Biochemist: The target is sensory rhodopsin transducer: MEAYGEKVWLIPDAYFPTYSSGRFPSHEAVCLLNTGERDANVELTLFFEEREPLTGFCVTCPAARTRHVRMDQLKSEEGHGIPAGVPYSILVQSDIPIVVQYSRMDTTQAEMALMTTMAYQGNGNGR

The starting antibody Fv, with heavy (HC) and light (LC) chains each numbered sequentially, is: VH: EVQLVQSGAEVKKPGESLKISCKGSGYTFSDSVIAWVRQMPGKGLEWMGMINLPYDHTRYSPSFQGQVTISADKSITTAYLQWSSLKASDTAMYYCARGDLDDPSLLDYWGQGTLVTVSS VL: DIVMTQTPLSSPVTLGQPASISCRSSQSLVRPFIRPRLSWLQQRPGQPPRLLIYKVTDRASGVPDRFSGSGAGTDFTLKISRVEAEDVGVYYCMQGRKLPYTFGGGTKVEIK

Structural biologist: All structures and binding effects here are computed predictions, not experimental measurements.

Biochemist: What does the swap LC F33Y in CDR-L1 do?

Structural biologist: LC Phe33 rests against target Thr45, Phe47, Pro53 and Leu91. The variant scores about level with the start, so Phe stays. Tyr covers the same largely hydrophobic patch, and LC Ile34 picks up target Thr55. The hydroxyl seems to add little.

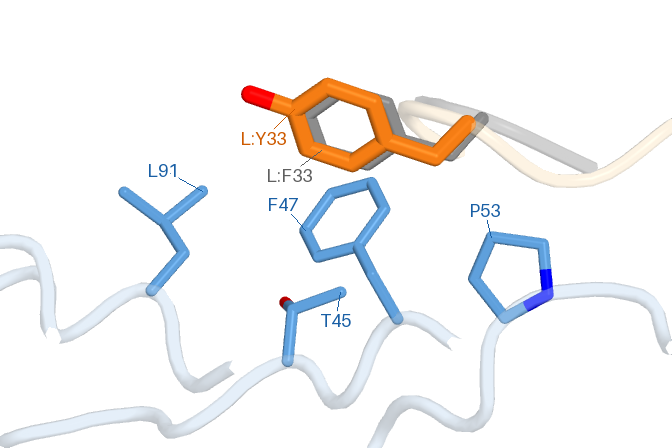
LC F33Y beside target Thr45, Phe47, Pro53 and Leu91, with the old side chain gray, the new one orange and target residues blue. Only one of the repeated predictions is pictured each time, with dashes for its possible hydrogen bonds; the text goes by what most predictions agree on, which may be fewer bonds.

Biochemist: And HC Y55N, in CDR-H2?

Structural biologist: HC Tyr55 lies against target Lys75, His80 and Gly81 and hydrogen-bonds to that histidine. The swap is a large predicted loss. No reliable bound structure emerges, so I can only infer that the ring's broad contact matters.

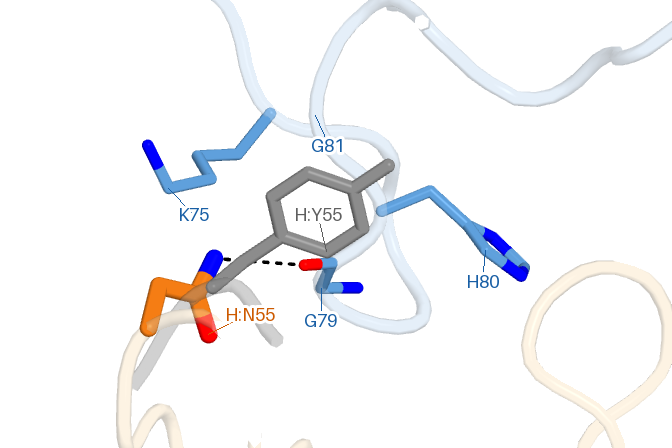
HC Y55N with target Lys75, Gly79, His80 and Gly81.

Biochemist: What about HC P104N, in CDR-H3?

Structural biologist: HC Pro104 touches target Glu78. Asn is strongly disfavored by the calculation. The complex is too uncertain to read contacts from, but proline's rigidity may help shape the loop.

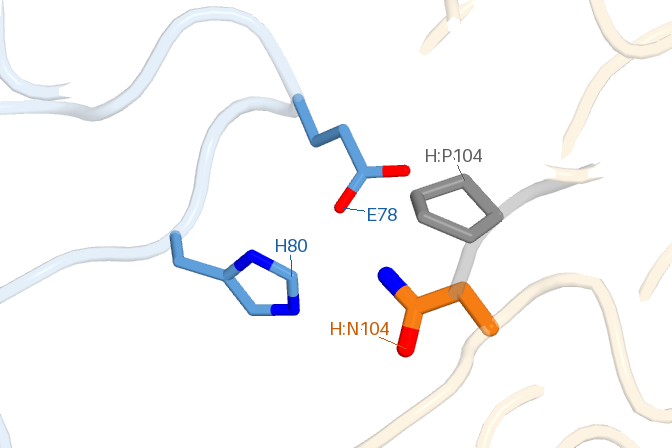
HC P104N near target Glu78 and His80.

Biochemist: How does LC R31K fare?

Structural biologist: LC Arg31, in CDR-L1, hydrogen-bonds to target Thr55. Lys scores above it, making this the best design so far. It leans on target Thr55 and forms a salt bridge with target Glu43, which may contribute to the gain.

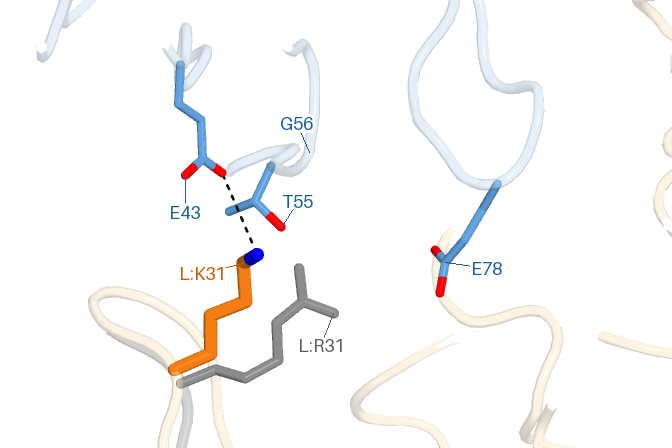
LC R31K with target Glu43, Thr55 and Gly56.

Biochemist: With that carried forward, what does HC Y55H do?

Structural biologist: It puts a smaller ring where Tyr meets target Lys75, His80 and Gly81. The variant scores far below the best design so far. There is no dependable model of the complex, but aromatic character alone appears insufficient.

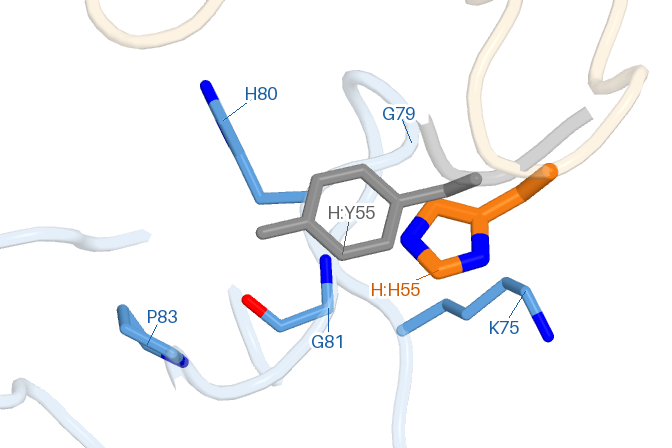
HC Y55H beside target Lys75, His80 and Gly81.

Biochemist: And HC Y55T?

Structural biologist: A short, branched side chain replaces the ring lying on target His80. Predicted affinity is lower. Thr touches target Lys75 and hydrogen-bonds to the Gly79 backbone, but misses His80 and Gly81; HC Leu101 also leaves target His80. The new bond probably cannot repay the lost packing.

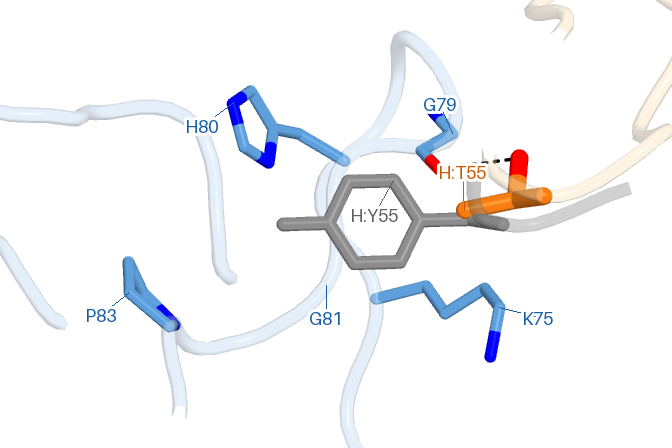
HC Y55T with target Lys75, Gly79, His80 and Gly81.

Biochemist: What about a positive charge there, HC Y55K?

Structural biologist: That trades the ring next to target Lys75 and His80 for a flexible chain. It is predicted to be very damaging. No trustworthy binding arrangement results; losing the ring is a plausible cause, perhaps compounded by repulsion from target Lys75.

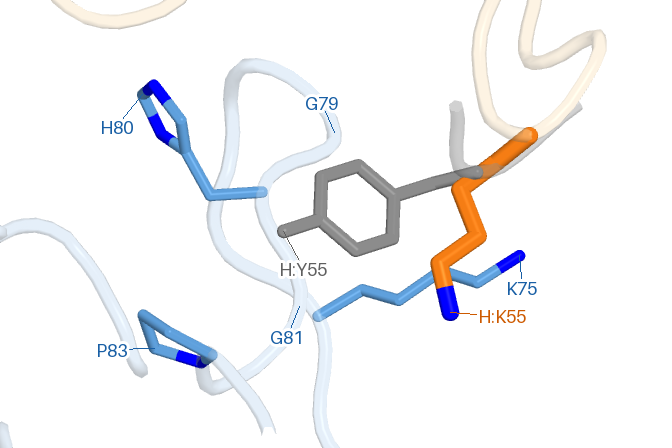
HC Y55K near target Lys75, His80 and Gly81.

Biochemist: How does HC P104L compare?

Structural biologist: The proline against target Glu78 becomes a larger hydrophobic residue, and the result is a predicted loss. Leu keeps that contact, and HC Tyr55 gains a hydrogen bond to the target Gly81 backbone. However, HC Leu101 and Asp102 lose contacts with target His80, and HC Asp102 leaves target Leu54. This again suggests that proline positions its neighbors.

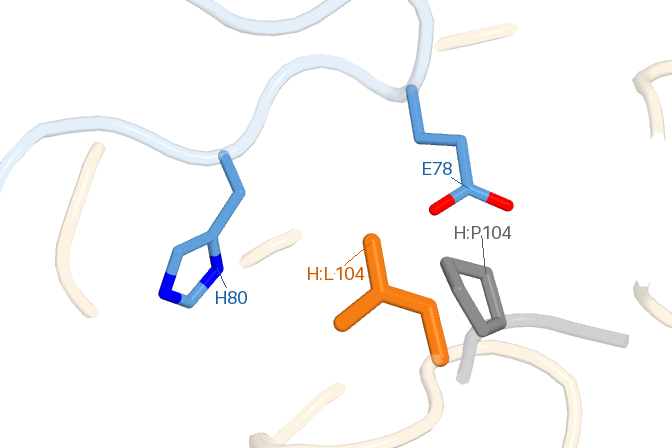
HC P104L beside target Glu78 and His80.

Biochemist: What does HC Y55N do now that LC Lys31 is present?

Structural biologist: It again removes the ring from target Lys75, His80 and Gly81. Predicted affinity is much lower. Asn hydrogen-bonds to the target Gly79 backbone, and HC Pro104 reaches target His80, but that histidine loses its contacts with HC Leu101 and Asp102. Tyr seems to support a wider network around it.

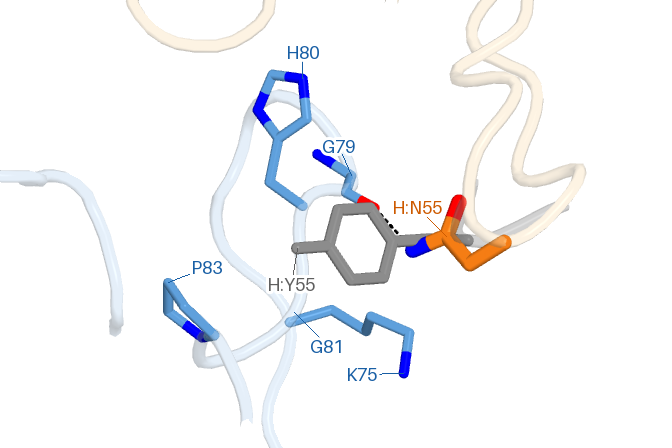
HC Y55N with target Lys75, Gly79, His80, Gly81 and Pro83.

Biochemist: And HC L101W, in CDR-H3?

Structural biologist: HC Leu101 sits against target His80. The calculation disfavors Trp. It reaches target Arg51, Leu54 and Pro83, its backbone bonds to target His80, and other binder residues gain contacts too. Yet HC Tyr55 loses target Lys75, and HC Asp102 loses target Leu54 and His80, so the bulky ring may displace its neighbors.

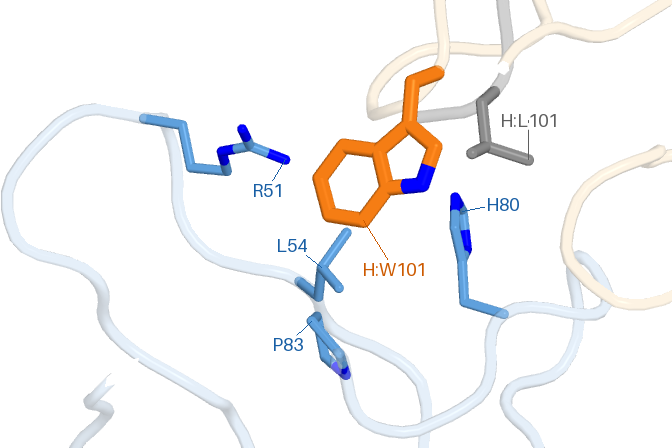
HC L101W among target Arg51, Leu54, His80 and Pro83.

Biochemist: What happens with LC K31N?

Structural biologist: LC Lys31 pairs with target Glu43 and touches target Thr55. Asn is predicted to be tolerated, with no clear change, so Lys stays. Asn only grazes target Thr55, while LC Phe33 gains contact with target Thr45. The salt bridge thus looks dispensable and cannot fully explain the advantage of Lys over Arg.

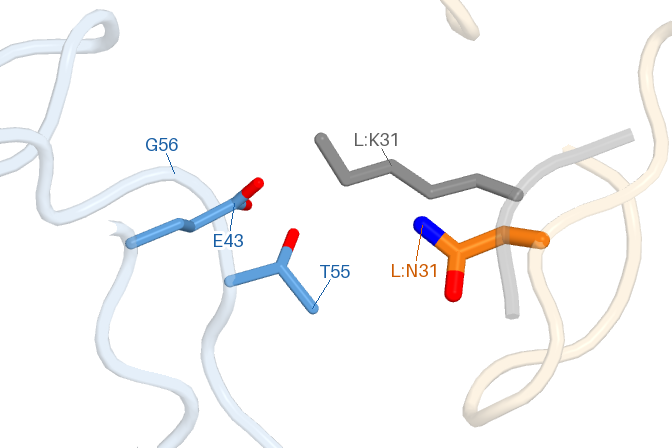
LC K31N near target Glu43, Thr55 and Gly56.

Biochemist: And HC M50T, in CDR-H2?

Structural biologist: HC Met50 contacts target Glu78. The variant scores about the same and is not kept. Thr makes no lasting contact with the target, suggesting that Met contributes little.

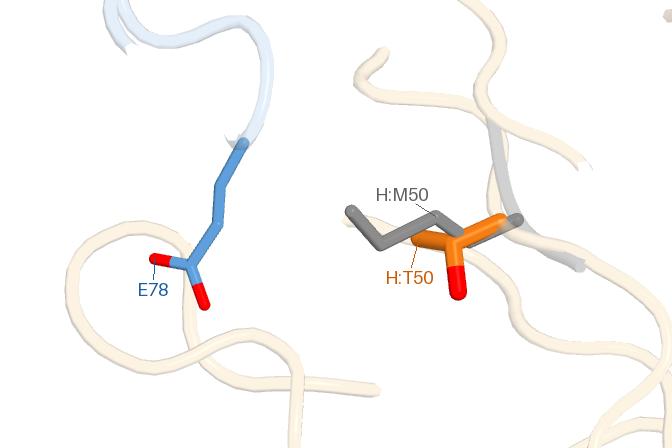
HC M50T with target Glu78.

Biochemist: What about HC N52L, in the same loop?

Structural biologist: HC Asn52 just brushes target Glu78, Gly79 and His80. The swap is a predicted gain and gives the new best design so far. Leu settles against target Gly79 and His80, HC His57 hydrogen-bonds to the target Gly79 backbone, and HC Arg59 presses on target Glu78 and Gly79. HC Tyr55, Leu101 and Asp102 lose packing with target Lys75, His80 and Leu54, respectively. A closer fit around the glycine, which has no side chain in the way, probably outweighs those losses.

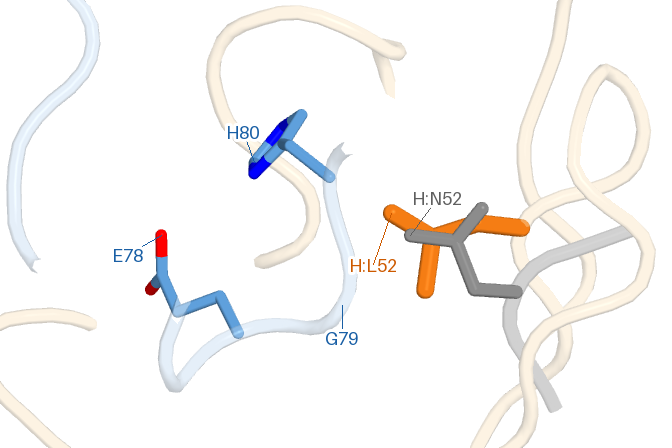
HC N52L beside target Glu78, Gly79 and His80.

Biochemist: How does HC D102F fare on that background?

Structural biologist: HC Asp102, in CDR-H3, touches target Arg51 and forms a salt bridge with it. Phe is predicted to be advantageous and is carried forward. Its ring lies against target Phe48, Arg51 and Leu54. Burying that hydrophobic surface is likely worth more than a charge pair that must compete with water.

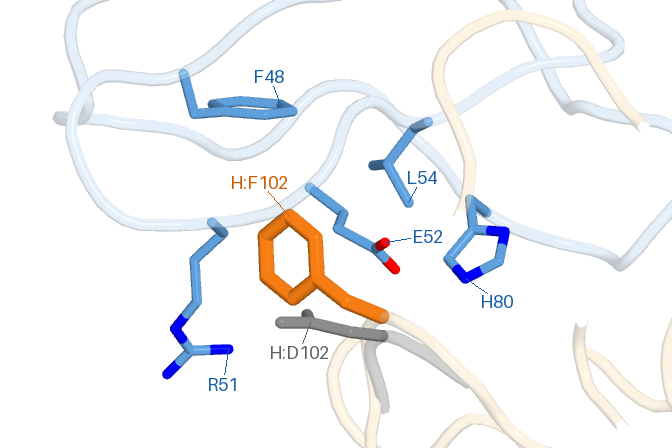
HC D102F among target Phe48, Arg51 and Leu54.

Biochemist: And HC F102Y?

Structural biologist: This adds a hydroxyl to the ring contacting target Phe48, Arg51 and Leu54. Predicted affinity is essentially unchanged, so Phe remains. Tyr meets the same residues, which suggests that the ring does the work.

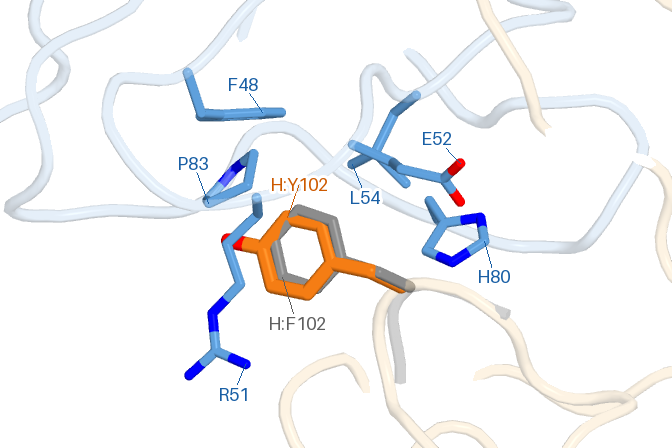
HC F102Y with target Phe48, Arg51, Leu54 and Pro83.

Biochemist: What does LC Y101R do, in CDR-L3?

Structural biologist: LC Tyr101 hydrogen-bonds to target Glu78. The variant roughly ties with the best design so far, and Tyr stays. Arg forms a salt bridge with target Glu78 while LC Arg37 loses its own, so one pairing may simply replace another. LC Lys31 also trades its hydrogen bond to target Thr55 for a salt bridge with target Glu43.

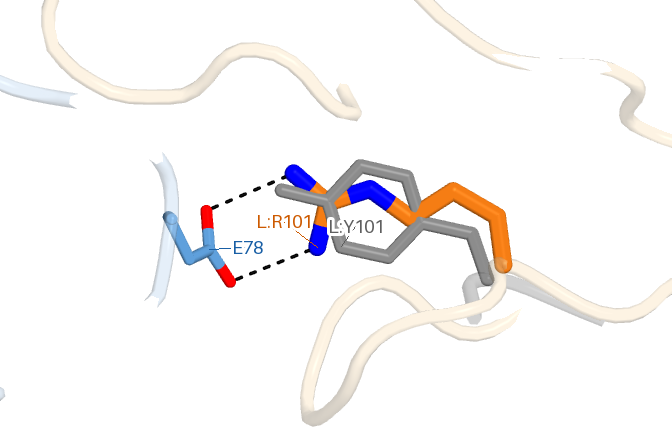
LC Y101R beside target Glu78.

Biochemist: Which design comes out best overall?

Structural biologist: The one combining LC R31K, HC N52L and HC D102F, which scores far above the start: VH: EVQLVQSGAEVKKPGESLKISCKGSGYTFSDSVIAWVRQMPGKGLEWMGMILLPYDHTRYSPSFQGQVTISADKSITTAYLQWSSLKASDTAMYYCARGDLFDPSLLDYWGQGTLVTVSS VL: DIVMTQTPLSSPVTLGQPASISCRSSQSLVKPFIRPRLSWLQQRPGQPPRLLIYKVTDRASGVPDRFSGSGAGTDFTLKISRVEAEDVGVYYCMQGRKLPYTFGGGTKVEIK

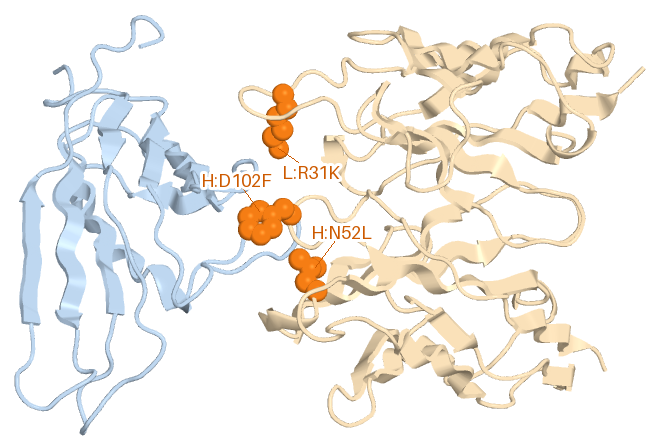
The final complex, with the target pale blue, the binder pale orange and side chains that differ from the start as orange spheres.

Biochemist: So what does this target want from a binder?

Structural biologist: The predictions favor a close fit along the target loop from Lys75 to Gly81. In the confidently modelled final complex, that means Tyr at HC 55, hydrophobic Leu at HC 52 and Pro at HC 104, with HC His57 and Arg59 hydrogen-bonding to the target backbone. LC Arg37, Leu99 and Tyr101 surround target Glu78.

They also favor aromatic rings, Phe or Tyr, on two patches: HC 102 on target Phe48, Arg51 and Leu54, and LC 33 on target Phe47, Pro53 and Leu91. Nearby, LC Lys55 pairs with target Glu52. At LC 31, Lys is preferred to Arg, though Asn does about as well as Lys. HC 50 tolerates Thr, and LC 101 tolerates Arg.

The calculation argues against replacing HC Tyr55 with smaller polar or positively charged residues, exchanging HC Pro104 for Asn or Leu, and enlarging HC Leu101 to Trp.